Mutating a nanobody against an Acetobacteraceae response regulator

The target was a response regulator from Acetobacteraceae, possibly a single domain of a larger protein. Its site combined a helical patch, a short stretch of strand with the loops around it, and one face of another helix.

Target sequence: MLNGKRILVVEDEFVVSMMLEDVLTDAGAMVLGPAVSVRDALGLLDVAMLDGGVSAAVLDLRLGRENGIVVADALRKCGVPYVFTTGLGEFAELEQHEDAPVLAKPYSLRGLMQTLEKLLLDGNRFVMSPDDARQTKVPETH

Starting nanobody sequence: QVQLQESGGGLVQAGGSLRLSCAASGSDYPIEAMGWYRQAPGKQREFVAISKDEETDYAGSVKGRFTISRDNAKNTVYLQMNSLEPEDTAVYYCNVTELGFRYWGQGTQVTVSA

This is the structural model for those sequences.
């Protein structure tokens, strides 16, 4: 359950974005967006970080002709955990974000919710602060 | 926590074949995607092949020569590598996902001599 969580959805396909909004709202989350482009997502992130924060993001790697990696870079800088949704052939593009989970389309509703719940429990491990310099990265073997 | 055990690497002459195996253990949730990546000396790790459900995908450089398969009962993925070329020389890494999180094997060396 995602009660009290603020989830940024970045997805340019209308049907997919509607499905994600419905699922997340039914789970008790507040959905930010959906954002349909890199510019929309970055703008929403900036505004939301000043007003309530962002608990996590669901980020489609392909946003029309744009690459969602730019949004992932921004989310990392803000300390916001994220999960990628991708086509199977797009896994090769995610080497720079190995710590973020990736759900290949088609993914199950249960799988998305379980991934988000785990991500929200583990989210602080990706925030690099002076006091967290020794924090073990997640997920890694060992 | 997911642990991966790779095997099947080695030295082979150009034109030869090898079969890599990777078994996943210690999962708390179903293993979703299973795949193979490789890293040649001085190069970035690159995608080779991936399997999820009954769908597969391959890097263009290996299509027609490499075949990925899996045994879901054993949580094991295989890479059959045929018509090997010296350019296929690399450390091959198994990769799987659990709840979308990616886990990597230790890698197995494949060396293809001219």
């Amino acid at each position: 359950m995602l009660n009290g969580k603020r989830i940024l959805v970045v997805e340019d396909e209308f049907v997919v974005s509607m499905m994600l909004e419905d699922v997340l709202t039914d789970a008790g989350a507040m959905v930010l967006g959906p954002a349909v482009s890199v510019r929309d997502a970055l703008g929403l992130l900036d505004v939301a970080m000043l007003d309530g924060g962002v608990s996590a993001a669901v980020l489609d790697l392909r946003l029309g002709r744009e690459n969602g990696i730019v949004v992932a870079d921004a989310l990392r800088k803000c300390g916001v955990p994220y999960v990628f949704t991708t086509g199977l052939g797009e896994f090769a593009e995610l080497e720079q974000h190995e710590d973020a989970p990736v759900l290949a389309k088609p993914y199950s509703l249960r799988g998305l919710m379980q991934t988000l719940e785990k991500l929200l429990l583990d989210g602080n491990r990706f925030v690099m602060s002076p006091d967290d310099a020794r924090q073990t990265k997640v997920p890694e073997t060992h | 926590q997911v642990q991966l055990q790779e095997s099947g690497g080695g030295l082979v002459q150009a034109g030869g074949s090898l079969r890599l195996s990777c078994a996943a253990s210690g999962s708390d949730y179903p293993i979703e995607a299973m795949g193979w990546y490789r890293q040649a000396p001085g190069k970035q790790r690159e995608f080779v092949a991936i399997s999820k459900d009954e769908e597969t995908d391959y890097a263009g450089s290996v299509k027609g020569r490499f075949t990925i398969s899996r045994d879901n009962a054993k949580n094991t993925v295989y890479l059959q590598m045929n018509s090997l070329e010296p350019e296929d020389t690399a450390v091959y890494y198994c990769n799987v996902t659990e709840l979308g999180f990616r886990y990597w094997g230790q890698g197995t060396q494949v060396t293809v001599s001219a």

Numbering runs sequentially along each chain and follows no antibody scheme. All structures and binding effects were computed, not measured, and may be mistaken.

In the starting model, the binder's Ala33, Phe47 and Ile50 lay against a nonpolar patch made of target Leu88, Phe91 and Ala92. CDR3 ran beside the target strand at Val102 and reached the helix carrying Gln114, Thr115, Lys118 and Leu119. The binder's framework Arg45 formed a salt bridge with target Glu98. Each step mutated the best design so far and was compared with it.

Step 1 combined Asp57Ile in CDR2 with Leu99Pro in CDR3. Asp57 had rested on target Gly89, while Leu99 had packed against target Gln114 and Lys118 and hydrogen-bonded through its backbone to Thr115. Judged against the starting design, the variant's predicted hold was far looser. No reliable pose emerged, and both mutations were dropped. Proline lacks a backbone NH and restricts a loop's shape, and isoleucine replaced a charge with a branched hydrocarbon, so either could have been responsible.

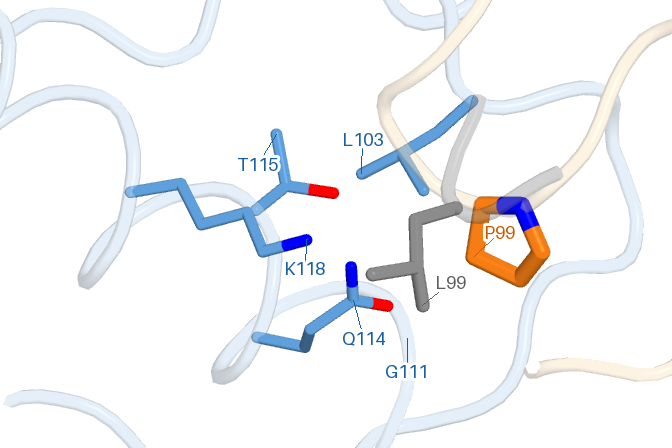
Close-up of Leu99Pro with target Leu103, Gly111, Gln114, Thr115 and Lys118, showing the old side chain in gray, the new one in orange and target residues in blue. The close-ups each come from a single predicted structure, whose polar contacts are dashed; only those that persist from model to model count as bonds in the text.

Step 2 made Gly100Trp in CDR3, where the glycine had formed a backbone-to-backbone hydrogen bond with target Val102. In this variant the predicted interaction was greatly weakened. The binder could not be placed with confidence, and glycine stayed. With the two backbones so close, there was probably no room for an indole ring.

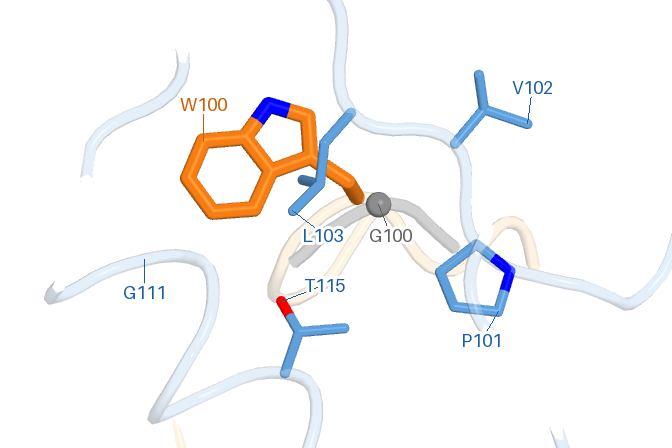
Close-up of Gly100Trp with target Pro101, Val102, Leu103, Gly111 and Thr115.

Step 3 made Glu32Gln in CDR1, at a residue that had only grazed target Leu103. Once it was made, the binder was predicted to grip much more loosely than the best design so far. The complex had no dependable pose, and the mutation was discarded. Glutamine keeps glutamate's shape without its charge, so the charge may have mattered, but so faint a contact did not explain the loss.

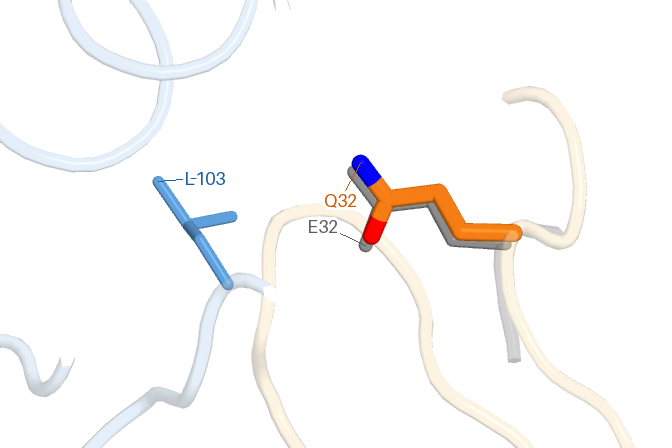
Close-up of Glu32Gln with target Leu103.

Step 4 paired Tyr29Gly with Glu32Asp, both in CDR1. Tyr29 had brushed target Gln114, and Glu32 had brushed Leu103. Against the best design so far, the modelled hold was looser. Neither new residue kept a steady contact, and the binder's Lys52 lost its hydrogen bond to the backbone of target Pro106. Trading a ring for glycine may have made the loop more flexible, though this step could not separate the mutations. Neither was kept.

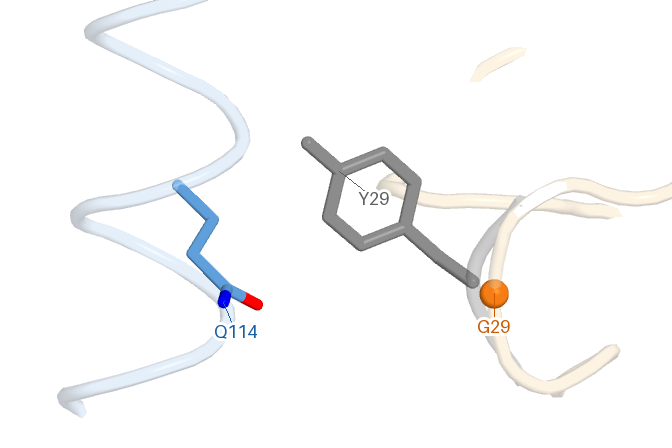
Close-up of Tyr29Gly with target Gln114.

Step 5 made Phe101Ile in CDR3. The phenylalanine had packed against target Pro101, Lys118 and Leu119. The computed interaction was severely weakened, with no trustworthy pose, so phenylalanine remained. Isoleucine is also hydrophobic, but it is shorter and branches near the backbone, and it probably could not span those residues as a flat ring did.

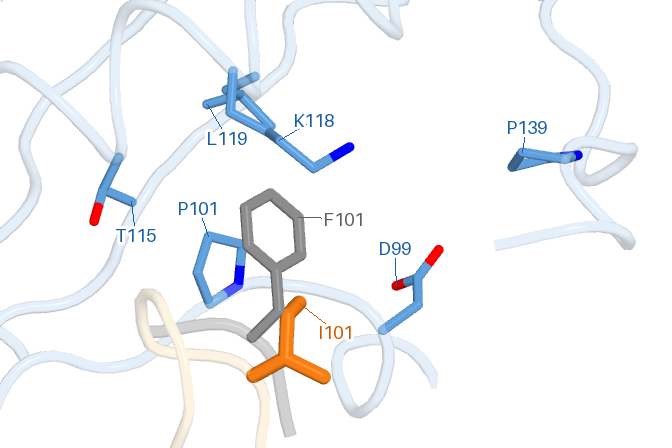
Close-up of Phe101Ile with target Asp99, Pro101, Thr115, Lys118, Leu119 and Pro139.

Step 6 made Ala33Glu in CDR1, where the alanine had sat against target Phe91. With this mutation the binder was expected to grip more loosely than the best design so far. The pose shifted, leaving Glu33 only just in reach of target Ala104. The binder's Leu99 gained packing on target Thr115, but Ile50 left Phe91, Lys52 left Ala104, and Arg102 lost its hydrogen bond to the His97 backbone. A longer, charged side chain likely fitted poorly against this nonpolar patch, and alanine was retained.

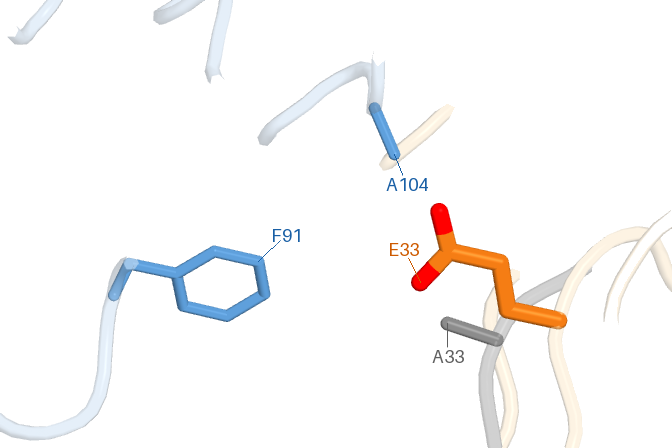
Close-up of Ala33Glu with target Phe91 and Ala104.

Step 7 made Thr97Phe in CDR3. The threonine had made only glancing contact with target Phe91 and Val102. Judged against the best design so far, the predicted hold was firmer. Phe97 packed on both residues, probably filling a hydrophobic space that the small, polar threonine had left open. The gain came even though the binder's Leu99 lost contact with target Lys118 and its Arg102 lost hydrogen bonds to the backbones of target His97 and Ala100. Thr97Phe was carried forward.

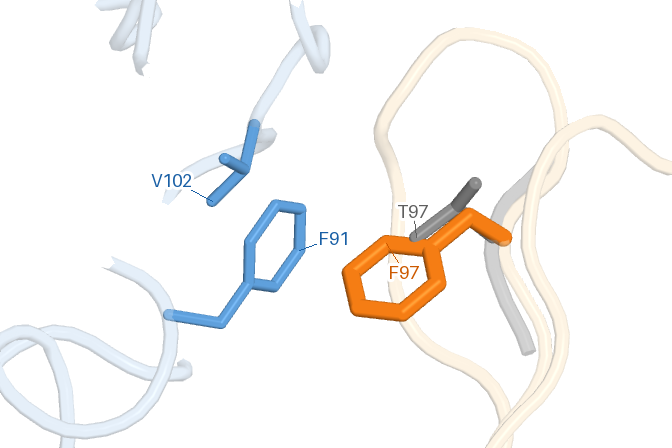
Close-up of Thr97Phe with target Phe91 and Val102.

Step 8 made Gly100Tyr, at the CDR3 residue whose backbone paired with target Val102. The modelled interaction was greatly weakened. As with tryptophan, no convincing pose was found, which again suggested that an aromatic ring was too large here. The mutation was dropped.

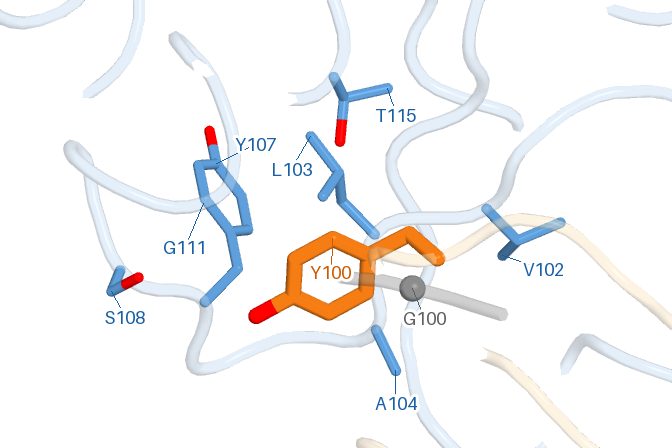
Close-up of Gly100Tyr with target Val102, Leu103, Ala104, Tyr107, Ser108, Gly111 and Thr115.

Step 9 made Tyr29Phe in CDR1, where the tyrosine now packed on target Gln114. Once it was made, the binder was predicted to grip about as tightly as the best design so far. Phe29 touched Gln114 only lightly, so the hydroxyl and the closer contact seemed to contribute little. Tyrosine stayed.

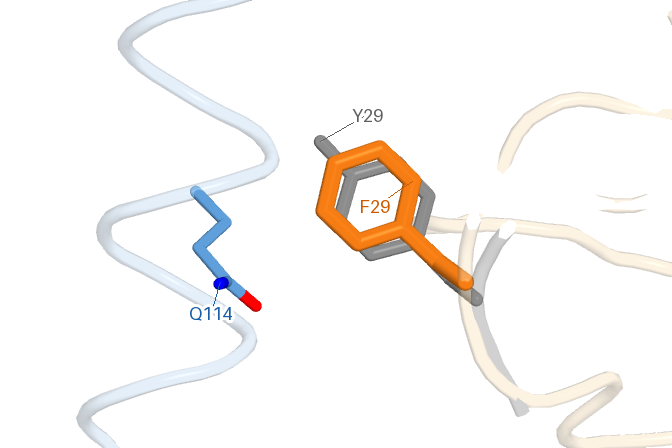
Close-up of Tyr29Phe with target Gln114.

Step 10 made Tyr103Val in CDR3, replacing a ring that had just reached target Lys118. Against the best design so far, the computed hold was firmer. Val103 had no lasting contact with the target, so the contacts did not account for the gain. A smaller, beta-branched residue may have favored a suitable loop shape, but that was conjecture. Tyr103Val was kept alongside Thr97Phe.

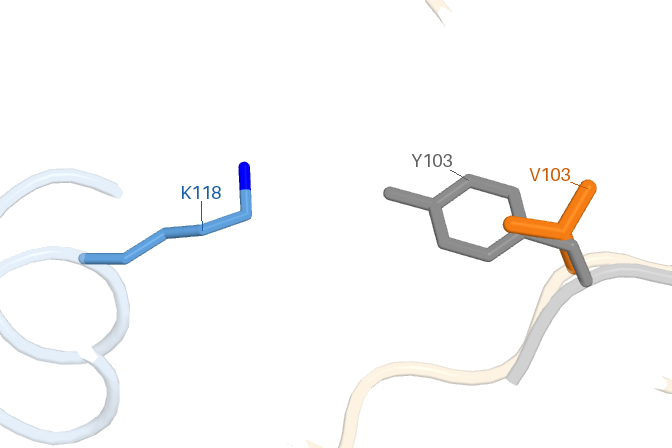
Close-up of Tyr103Val with target Lys118.

Step 11 made Glu32Asp alone, at a CDR1 position that by then had no steady target contact. In this variant the predicted interaction was preserved. Asp32 likewise stayed clear of the target, while the binder's Lys52 gained packing on target Pro106 and Tyr29 lost its packing on Gln114. Tolerance of aspartate but not glutamine was consistent with a role for the negative charge. It also pointed to Tyr29Gly as the likelier cause of the loss in step 4, although the background had since changed. Glutamate remained.

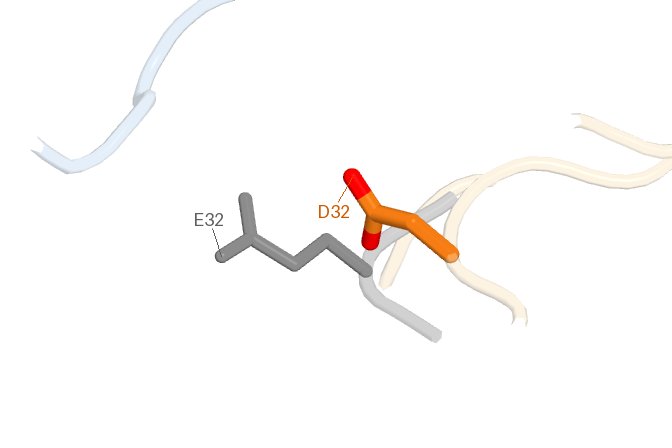
Close-up of Glu32Asp, with no target residue near enough to be drawn.

Step 12 made Asp57Leu in CDR2, where the aspartate rested on target Gly89. With it, the binder was expected to grip far more loosely than the best design so far. Leu57 still packed on Gly89, but the binder's Phe47 lost a backbone hydrogen bond to target Glu95. A bulky hydrophobe may be unsuitable beside this target loop, which would also fit the isoleucine variant in step 1, though the contacts said little about why the loss was so large. The mutation was discarded.

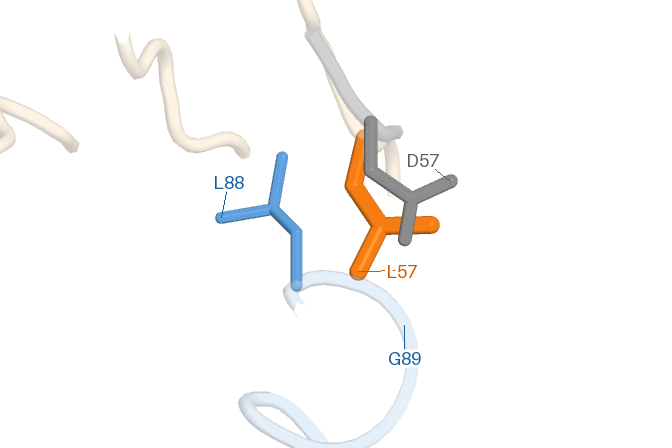
Close-up of Asp57Leu with target Leu88 and Gly89.

Step 13 combined Asp57Ser in CDR2 with Gly100Ala in CDR3. Asp57 had touched target Gly89, and Gly100 had supplied the backbone hydrogen bond to target Val102. Judged against the best design so far, the predicted hold was firmer. Ser57 packed on target Leu88, while Ala100 kept the backbone bond and packed on target Pro101, Val102, Leu103 and Thr115. Elsewhere, the binder's Tyr37 met target Glu98 and Phe97 renewed its packing on Val102. Less favorably, the binder's Leu99 lost its hydrogen bond to target Thr115, and Glu46 came near the like-charged target Glu95. A methyl group plausibly filled a space too tight for rings, but neither mutation was tested alone, so the credit could not be assigned. Both were carried forward.

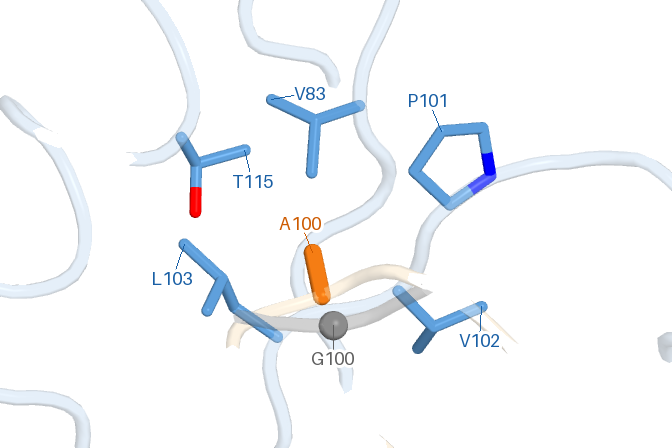
Close-up of Gly100Ala with target Val83, Pro101, Val102, Leu103 and Thr115.

Step 14 paired Ser57Asn in CDR2 with Leu99Trp in CDR3. Ser57 had packed on target Leu88, and Leu99 on target Gln114. The modelled interaction was greatly weakened. Asn57 nevertheless hydrogen-bonded to the Leu88 backbone and packed on Leu88 and Gly89, and Trp99 still touched Gln114. The binder's Tyr29 lost Gln114 and Arg102 lost a hydrogen bond to the backbone of target Ala100, although Glu46 moved away from target Glu95. Tryptophan may have crowded the helix face, but asparagine could not be ruled out. Neither was kept, despite the added local contacts.

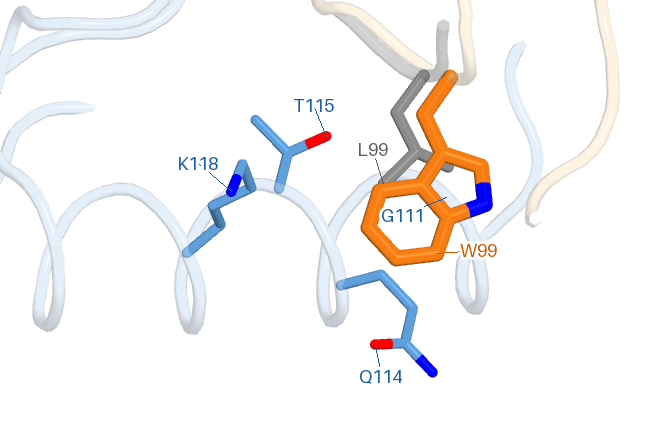
Close-up of Leu99Trp with target Gly111, Gln114, Thr115 and Lys118.

Step 15 combined Ile50Pro in CDR2 with Phe97Leu in CDR3. Ile50 had packed on target Leu88 and Phe91, and Phe97 on Phe91 and Val102. Once both were made, the binder was predicted to grip much more loosely than the best design so far. No credible pose remained, and both were dropped. Proline could have distorted the binder's strand and leucine could have underfilled the ring's space, so either or both may have undone the packing around target Phe91.

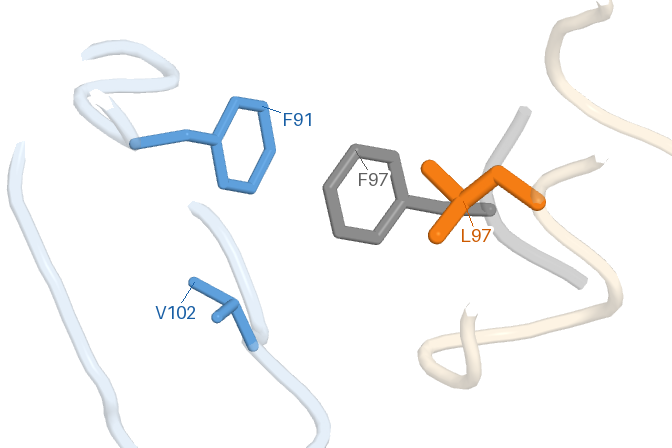
Close-up of Phe97Leu with target Phe91 and Val102.

The best design overall came from step 13 and carried Asp57Ser, Thr97Phe, Gly100Ala and Tyr103Val. Its predicted binding was far better than that of the starting design, and its interface was modelled with confidence.

Final nanobody sequence: QVQLQESGGGLVQAGGSLRLSCAASGSDYPIEAMGWYRQAPGKQREFVAISKDEETSYAGSVKGRFTISRDNAKNTVYLQMNSLEPEDTAVYYCNVFELAFRVWGQGTQVTVSA

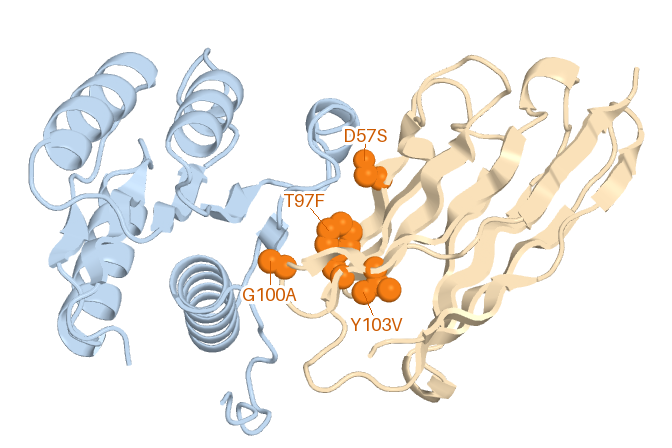
The whole final complex, with the target in pale blue, the binder in pale orange and the side chains that differ from the start as orange spheres.

Taken together, the predictions favored nonpolar cover for target Leu88, Phe91, Ala92 and Val102, supplied by the binder's Phe47, Ile50 and an aromatic ring at position 97. They favored a second ring at binder position 101, against target Pro101, Thr115, Lys118 and Leu119. Binder position 100 suited a very small residue that kept the backbone bond to target Val102, and position 57 a small polar one, with alanine and serine succeeding as a pair. Leucine remained the preferred residue at binder position 99, beside target Gln114. The binder's Arg45 and Arg102 engaged target Glu98, and Lys52 bonded to the Pro106 backbone, though none of these was mutated. At the margins, the predictions favored an aromatic residue at binder position 29, an acidic one at 32 and valine over tyrosine at 103.

The predictions disfavored rings at binder position 100, isoleucine at 101, glutamate at 33, glutamine at 32 and leucine at 57. Glycine at 29, proline at 50 or 99, tryptophan at 99, leucine at 97, and isoleucine or asparagine at 57 appeared only in pairs that lost ground, so they were suspect without being individually excluded.